# An antibody Fv against Cmr5

The target is Cmr5 from Thermotogae, a protein associated with the type III-B CRISPR RAMP module.

Target sequence, possibly a single domain: MERENKTKLIAKQLIVEKTSRNDLELKSYKSLIKGLGAMIIQNGLYGTLVFLKAKGENKTSKKHYHYVFEDIKHFLNEKGLFSNNDILEYLERTENLSEIQERVLELVNWYRRYVEIFISDED

Starting Fv: VH: EVQLQESGPGLAKPSQTLSLTCSVTGSLVTASNWNWIRKFPGNKLEYMGYISFSGNTYYNPSLKSQISITRDTSKNHYYLQLNSVTTEDTATYYCARFNIDQLGLDVWGTGTTVTVSS VL: DIVLTQSPASLPVSLGQRATISCRASKSLKQSKHIILHWYQQKPGQPPKPLIYLGSNLQSGVPARFSGSGSGTDFTLNIHPVEEEDAATYYCQHSLVMPSTFGGGTKLEIK

The two are predicted to dock like this:
């Protein structure tokens, strides 16, 4: 209950901050968010983050991958589940990957709801 | 109750760097997006930029090469730095909180006036 | 950048009358079902005070004689009846996309 409320607030903060940025194509961001949960379930959190990082390193119009990668990193830091600069190296060695992935899937559930509220397909 | 208070030098000379502090009480600087706004002598308001709850920044393109916004989470402060000021930077500077439910600026500091003159 | 044009720049009004302040945006401020426009009151020597958020919602503690309306690009702040403490400068602001911008202000004066 209180864990879900904090995750809900973090999700709202992340989505609202992104809607005001002029360097982000919001439809691509929304599309990525809507598929993120399935991607994590199918490929695992680690594999998903590797994909996001690799895609986000392309300097042409790929900012949505970068922002989703950084959003997950920030969320884990806020939850006290990660506190260093290299999340991929941390996840390679952690014994808590299953718990961390469940926490990220909770975030993604709220992400999916908030992108529908704040990001229009027409605008 | 969230309160914001600006502090600054009052007077600066052209070409200097202006440094302002916003002291935040009643909330954590990591809990919201925090903004800088200034009001010119002609009563026009200009949005300068923000530092987000996650530490990301945005700067108005009109100020991009001059402005830096940072924070100190241990002191619960955030800062404005404006490089190479001119007399056109004479203004009252405000810090303000972005309210995520209202999508607007719901808490403002009292303001600090900075005069840039020779 | 989205330009907000306020009119009039100066508005003399008698106590008890209606004051109507206009804000026009160069681009629609609608995002999904939200209207991302806000109104502030500023008296001399004070910071801006929030009045109305998201087009028409009264900020806590703001009297019901203030109201906001409009859609798309045209917005109105109404004050009825005008009271002596309403003498101030009023600003509209959008936060739809960065940079956020403010209207040029409307100075309400009591005759």
């Amino acid at each position: 209950m209180e864990r879900e409320n904090k995750t809900k607030l973090i999700a709202k903060q992340l989505i609202v901050e992104k809607t005001s940025r002029n360097d982000l194509e919001l439809k691509s961001y929304k599309s990525l968010i809507k598929g993120l949960g399935a991607m994590i379930i199918q490929n695992g959190l680690y594999g998903t983050l590797v994909f996001l990082k690799a895609k986000g390193e392309n300097k042409t119009s790929k900012k949505h991958y970068h922002y989703v990668f950084e959003d997950i990193k920030h969320f884990l830091n806020e939850k006290g589940l990660f506190s260093n600069n290299d999340i991929l190296e941390y996840l390679e060695r952690t014994e808590n990957l299953s718990e961390i992935q469940e926490r990220v899937l909770e975030l993604v559930n709220w992400y999916r709801r908030y992108v529908e509220i704040f990001i229009s397909d027409e605008d | 109750e969230v309160q914001l208070q600006e502090s600054g030098p009052g007077l600066a000379k052209p070409s200097q760097t202006l440094s302002l502090t916003c002291s935040v009480t009643g909330s954590l600087v990591t809990a919201s997006n925090w903004n800088w706004i200034r009001k010119f002598p002609g009563n026009k308001l200009e949005y300068m930029g923000y530092i987000s709850f996650s530490g990301n920044t945005y700067y108005n393109p009109s100020l991009k090469s001059q402005i830096s916004i940072t924070r100190d989470t241990s002191k619960n402060h955030y800062y404005l730095q404006l490089n190479s000021v001119t007399t056109e930077d004479t203004a009252t500077y405000y810090c303000a909180r972005f309210n995520i439910d209202q999508l607007g600026l719901d808490v403002w500091g009292t303001g600090t006036t900075v005069t840039v003159s020779s | 950048d989205i330009v907000l044009t306020q009119s009039p720049a100066s508005l003399p009004v008698s106590l008890g009358q209606r004051a109507t302040i206009s804000c026009r945006a160069s681009k629609s401020l609608k995002q999904s079902k939200h209207i991302i426009l806000h109104w502030y009151q500023q008296k001399p020597g004070q910071p801006p005070k929030p009045l109305i958020y998201l087009g028409s919602n009264l900020q806590s503690g703001v009297p019901a004689r203030f109201s906001g309306s409009g859609s798309g690009t045209d917005f109105t702040l109404n004050i009825h009846p005008v009271e002596e403490e309403d003498a101030a400068t009023y600003y509209c602001q959008h936060s739809l996309v960065m940079p956020s911008t403010f209207g040029g202000g409307t100075k309400l004066e009591i005759k």

The site is mostly helical. It includes the stretch from Lys12 to Ser20 and the loop that follows, a patch near His74, and the region around Phe118 at the C-terminal end. Binder residues are marked VH or VL and numbered sequentially along each chain, and unmarked residues belong to the target.

The structures and binding effects described here, however plausible, are computed and have not been measured. Each round mutates the working design, meaning the best one so far, and is compared with it.

## CDR-H2 and the VL loops

Round 1. Is the Fv predicted to bind better or worse after VH phenylalanine 53 to proline and VL serine 32 to asparagine?

Result: Far worse. VH Phe53 rests against Gln13, Leu14 and His74, while VL Ser32 hydrogen-bonds to the Ile117 backbone. The variant has no reliable pose. Proline removes a broad aromatic surface and constrains the loop, a plausible cause, but the two mutations cannot be separated.

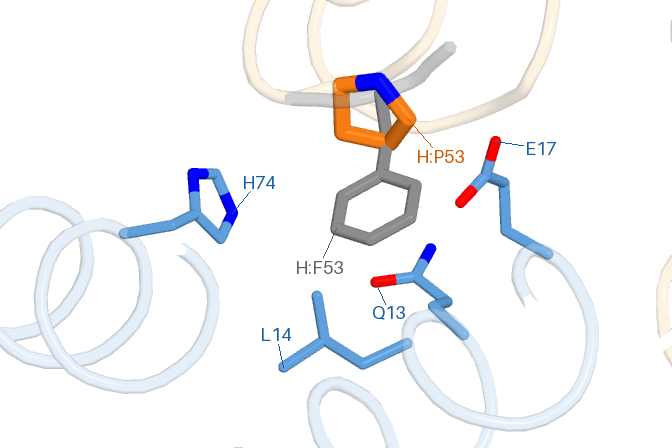
VH phenylalanine 53 to proline, overlaid on the earlier pose, with the old side chain gray, the new one orange and target Gln13, Leu14, Glu17 and His74 blue. In every panel, a dashed line is a polar contact in that particular model; a bond that most other predictions lack is treated as absent in the text.

Round 2. In predicted binding, is VL leucine 96 to lysine an improvement or a regression?

Result: An improvement, and it is carried forward. Both side chains only graze Thr19 and Ser20. The gains appear in CDR-L1, where VL Gln31 now hydrogen-bonds to the Phe118 backbone, and VL Ser32 leans on Phe118 and bonds to Asp123 through its own backbone. The benefit therefore seems indirect.

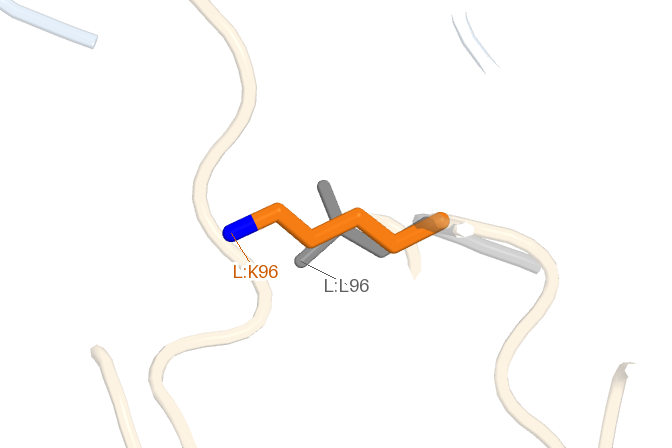
VL leucine 96 to lysine, with no target residue near enough to draw.

Round 3. Suppose you could order the VL glutamine 31 to tyrosine variant. Should you expect better or worse binding?

Result: Far worse. VL Gln31 hydrogen-bonds to Asp123 and the Phe118 backbone, whereas the tyrosine variant finds no dependable placement. A rigid ring probably cannot reproduce the bonds of a flexible amide here.

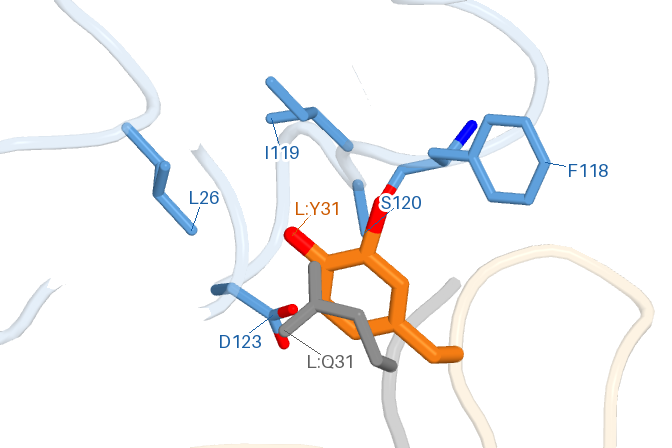
VL glutamine 31 to tyrosine, with target Phe118, Ile119, Ser120 and Asp123.

## The two ends of the site, at Gln13 and Phe118

Round 4. Would predicted binding be better or worse after VH serine 32 to arginine and VH isoleucine 100 to leucine?

Result: Worse. VH Arg32 merely brushes Gln13, as the serine does, and VH Leu100 keeps the packing against Lys12, Gln13 and Val16. These unchanged contacts do not explain the drop.

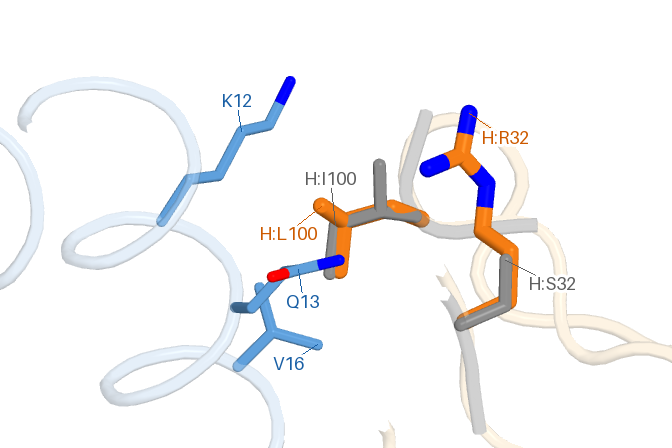
VH isoleucine 100 to leucine and VH serine 32 to arginine, with target Lys12, Gln13 and Val16.

Round 5. Is VH alanine 31 to asparagine, with VL glutamine 31 to lysine, a predicted improvement or regression?

Result: A regression. The backbone bond from VH 31 to Gln13 survives. VL Lys31 gives up the glutamine's bonds to Phe118 and Asp123, instead lying against Thr19 and bonding to its backbone. That may be a poor trade, though the VH mutation could also contribute.

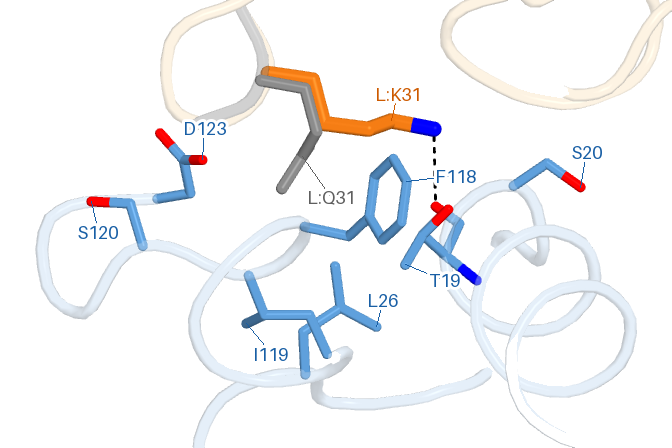
VL glutamine 31 to lysine, with target Thr19, Phe118 and Asp123.

Round 6. Should a variant with VH serine 52 to lysine and VL histidine 34 to isoleucine be expected to bind better or worse?

Result: Far worse. VH Ser52 sits at the edge of Glu17, and VL His34 lies against Phe118. No trustworthy pose emerges with the replacements. Crowding by lysine or loss of the flat histidine ring could be responsible.

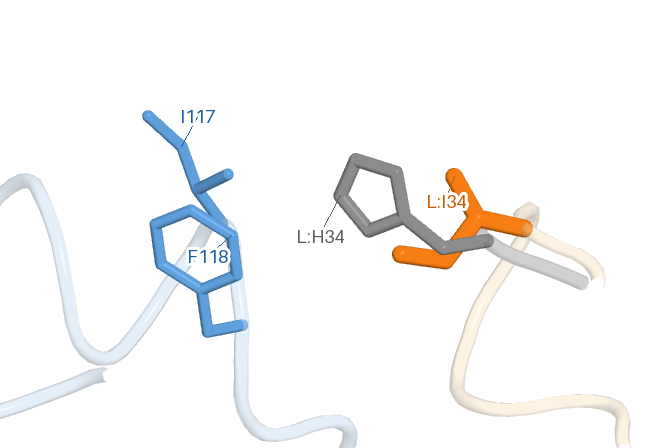
VL histidine 34 to isoleucine, overlaid on the earlier pose, with target Ile117 and Phe118.

Round 7. Does the modelled Fv bind better or worse after VL serine 32 to aspartate?

Result: Neither; it is similar, and the working design stands. The serine's contacts with Ile117, Phe118 and Asp123 shrink to a slight touch on Ile117, and VL His34 leaves Phe118. The pose shifts, so that VH Tyr50 trades Glu17 for Ser20 and VH Ser52 bonds to Glu17. These new contacts may offset the losses.

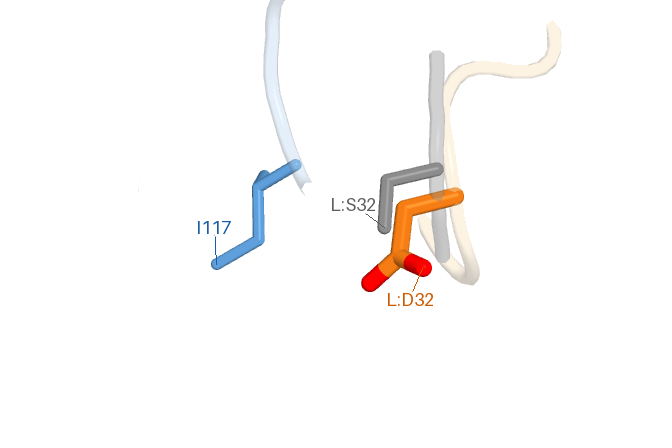
VL serine 32 to aspartate beside target Ile117, with the old binder overlaid on the new pose.

## The VH loops along the Val16 helix

Round 8. For predicted binding, is VH asparagine 56 to arginine, with VH isoleucine 100 to valine, an improvement or a regression?

Result: A large improvement, and both mutations are kept. VH Asn56 hardly reaches Glu17 and His74. The arginine forms salt bridges with Glu17 and Asp71 and lies against Arg21 and Tyr67, while the VH Thr57 backbone gains a bond to Arg21. Reaching two carboxylates seems to outweigh the nearby positive charges of Lys18 and Arg21. VH Val100 retains the isoleucine's contacts, so the arginine is the likelier contributor, although it is not tested alone.

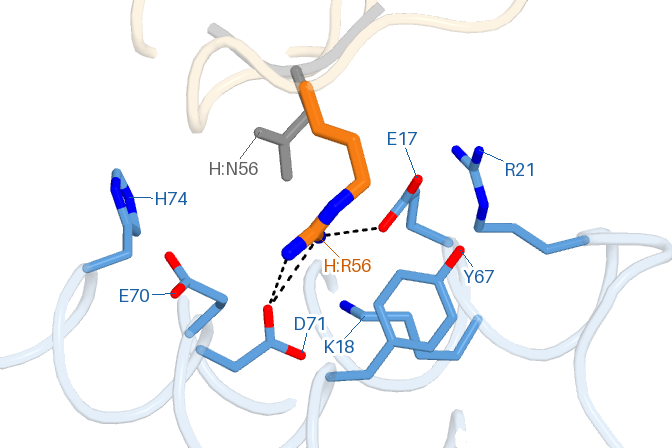
VH asparagine 56 to arginine, with target Glu17, Lys18, Arg21, Tyr67 and Asp71.

Round 9. If you ordered the VH phenylalanine 98 to serine variant, would you expect binding to rise or fall?

Result: It is predicted to fall sharply. VH Phe98 presses on Val16, but serine holds no lasting target contact and the Fv takes a different pose. The ring likely helps seat the binder on this nonpolar spot.

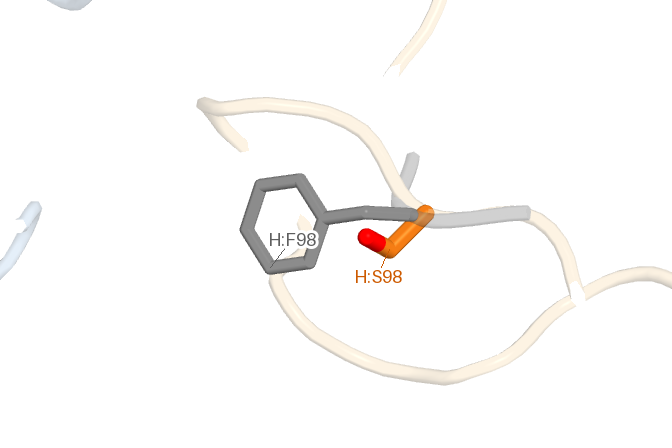
VH phenylalanine 98 to serine, with the old binder overlaid on the new pose and no target residue in drawing range.

Round 10. Is predicted binding better or worse after VH asparagine 33 to threonine and VH leucine 103 to serine?

Result: Far worse. VH Asn33 only skims Glu17, while VH Leu103 helps cover Val16. The variant's placement is too uncertain to read. Stripping nonpolar cover from Val16 would echo round 9, but the threonine may share the blame.

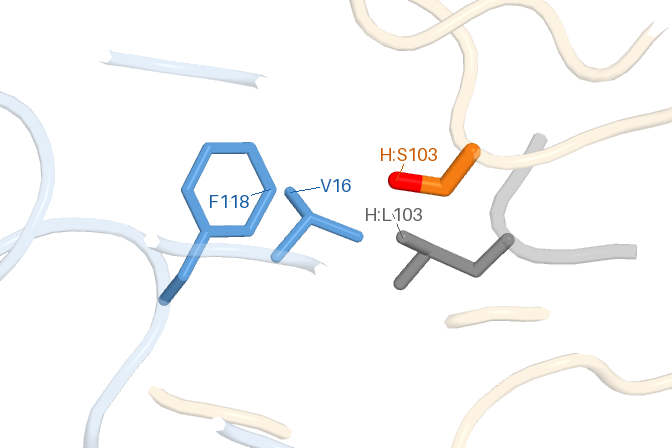
VH leucine 103 to serine, with target Val16 and Phe118.

Round 11. Is VH alanine 31 to tyrosine a gain or a loss in modelled binding?

Result: A large loss. The backbone bond to Gln13 persists, and the ring adds no contact. Elsewhere, VH Arg56 comes away from Arg21 and Tyr67, which suggests that extra bulk in CDR-H1 disturbs the fit of CDR-H2.

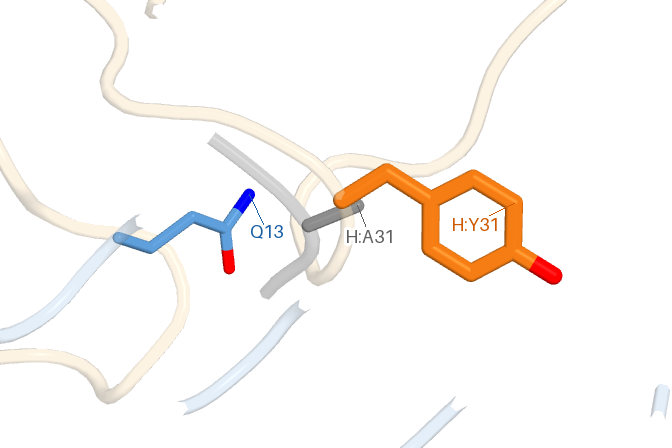
VH alanine 31 to tyrosine, with target Gln13.

## CDR-H2 beside Glu17 and His74

Round 12. Would you expect a variant with VH serine 54 to tyrosine and VH arginine 56 to leucine to bind better or worse?

Result: Worse. VH Tyr54 keeps the serine's contact with His74, reaches Leu14 and hydrogen-bonds to Glu17 and Lys18. VH Leu56 still lies on Arg21 and Tyr67 but cannot form salt bridges. The tyrosine's extra contacts apparently do not repay that loss.

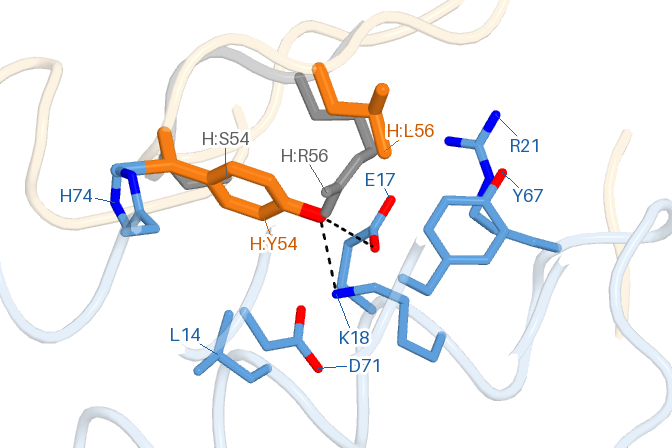
VH arginine 56 to leucine and VH serine 54 to tyrosine, with target Glu17, Arg21, Tyr67, Asp71 and His74.

Round 13. Is the Fv predicted to bind better or worse after VH serine 54 to arginine?

Result: Far worse. Where serine touches only His74, arginine adds Leu14 and salt bridges to Glu17 and Asp71, though it comes close to Lys18. Meanwhile VH Tyr50 loses its hold on Glu17 and its bond to Arg21. A second arginine probably crowds acids that already have partners.

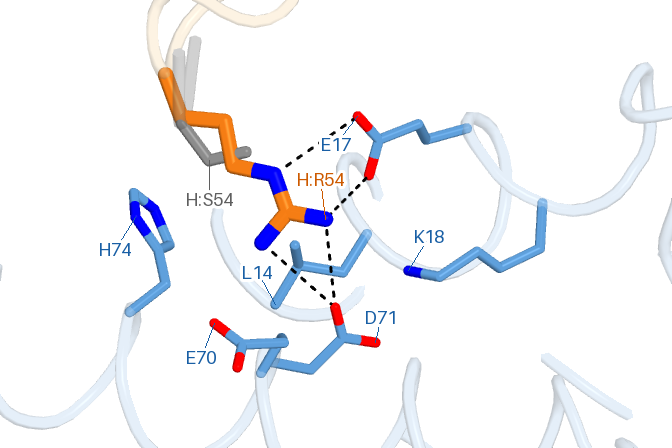
VH serine 54 to arginine, with target Leu14, Glu17, Lys18, Asp71 and His74.

Round 14. In predicted binding, is VH serine 54 to leucine, with VH valine 100 to methionine, an improvement or a regression?

Result: A large regression. The original residues fit against His74 and against Lys12, Gln13 and Val16, respectively. The variant yields no credible pose. Both replacements are longer, and either might keep the surfaces from closing.

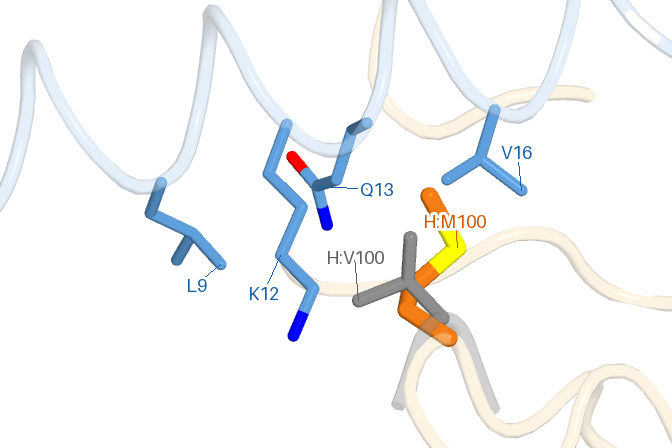
VH valine 100 to methionine, with target Leu9, Lys12, Gln13 and Val16.

Round 15. You are offered a variant with VH serine 54 to aspartate and VH arginine 56 to tyrosine. Is its predicted binding better or worse?

Result: Far worse. VH Asp54 leaves His74 and puts a negative charge near Glu17. VH Tyr56 keeps only the arginine's packing on Arg21. VH Tyr50 and VH Thr57 lose their bonds to Arg21, and VL Ser32 slips off Phe118. Lost salt bridges and added repulsion likely outweigh new packing by VH Tyr50 on Ser20 and VH Phe53 on Glu17.

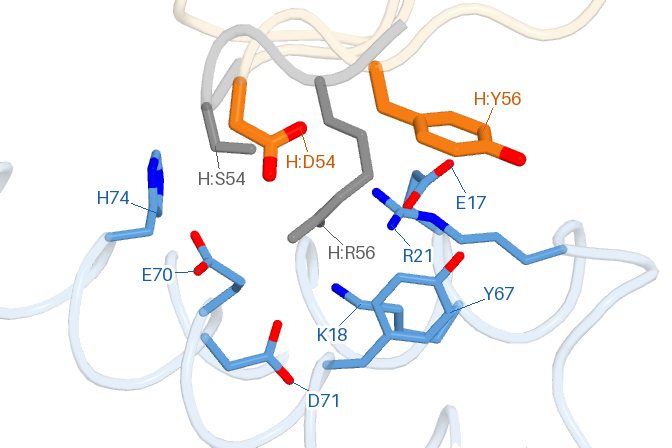
VH arginine 56 to tyrosine and VH serine 54 to aspartate, with target Glu17, Arg21, Asp71 and His74.

## CDR-L3 beside Asn22

Round 16. Would modelled binding be better or worse after VH asparagine 33 to serine and VL valine 97 to isoleucine?

Result: Better, and both join the working design. VH Ser33 gives up a marginal touch on Glu17, and VL Ile97 rests on Asn22 just as valine does. An extra methyl group might fit more snugly, but the contacts reveal neither the cause nor which mutation helps.

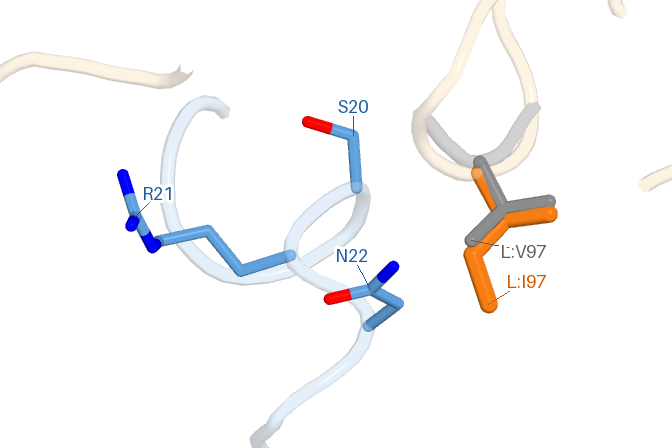
VL valine 97 to isoleucine, with target Ser20, Arg21 and Asn22.

Round 17. Is VL glutamine 31 to valine, with VL isoleucine 97 to histidine, a predicted improvement or regression?

Result: A large regression. VL Val31 touches Phe118 but cannot make the glutamine's hydrogen bond, and VL His97 leaves Asn22, only grazing Asp123. VL Ser32 loses its bond to Ile117. VH Tyr50 moves from Glu17 to Ser20, while VH Ser52 and VH Phe53 engage Glu17. A similar rearrangement is tolerated in round 7, so the losses at the mutated positions may matter more.

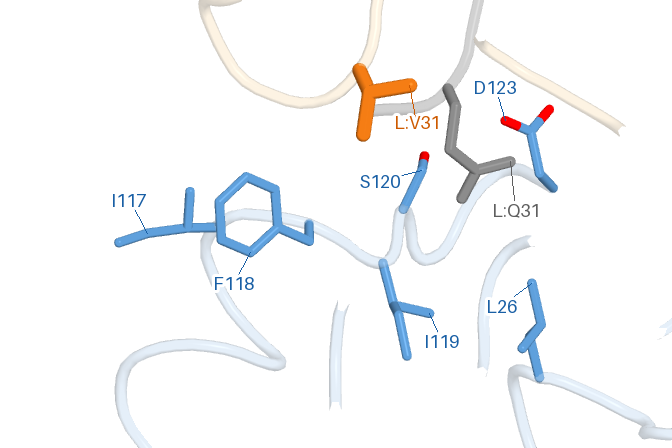
VL glutamine 31 to valine, with target Ile117, Phe118 and Asp123.

## The interface as a whole

The best design comes from round 16. It has a confidently modelled interface and is predicted to bind far better than the starting Fv. It carries VH Ser33, VH Arg56, VH Val100, VL Lys96 and VL Ile97.

Final Fv: VH: EVQLQESGPGLAKPSQTLSLTCSVTGSLVTASSWNWIRKFPGNKLEYMGYISFSGRTYYNPSLKSQISITRDTSKNHYYLQLNSVTTEDTATYYCARFNVDQLGLDVWGTGTTVTVSS VL: DIVLTQSPASLPVSLGQRATISCRASKSLKQSKHIILHWYQQKPGQPPKPLIYLGSNLQSGVPARFSGSGSGTDFTLNIHPVEEEDAATYYCQHSKIMPSTFGGGTKLEIK

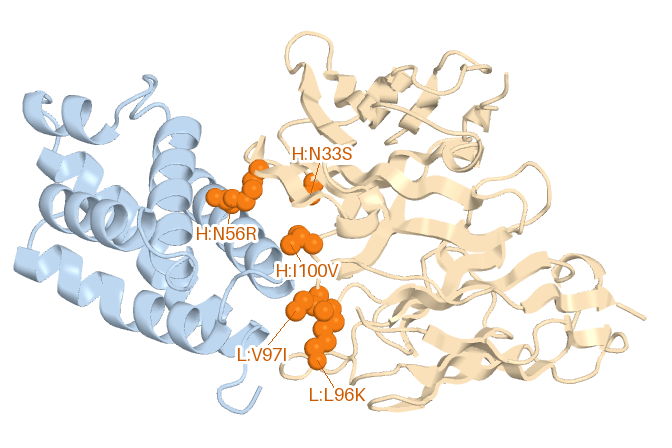
The final complex, with the target pale blue, the binder pale orange and side chains that differ from the start as orange spheres.

What does Cmr5 want from a binder? The predictions favor nonpolar cover over Val16, supplied by aromatic VH Phe98, compact VH Val100 and VH Leu103, with VH Asp101 pairing with Lys12 alongside. Around Glu17 and Asp71 they favor one long, positive side chain at VH 56, accompanied by hydrogen-bonding VH Tyr50, the ring of VH Phe53 and a small serine at VH 54.

On the VL side, they favor glutamine at VL 31 bonding to the Phe118 backbone, and a branched nonpolar residue at VL 97 against Asn22. VL Met98 holds Ser20, and VL Lys96 appears to help indirectly. VL 32 is more forgiving, accepting aspartate through a shift in pose.

The predictions argue against a bulky ring at VH 31 or VL 31, small polar residues over Val16, and a second arginine at VH 54. Every variant that replaces VH Ser54 or VH Arg56 fares worse, though most carry two mutations. Added contacts are best judged by the existing ones they displace.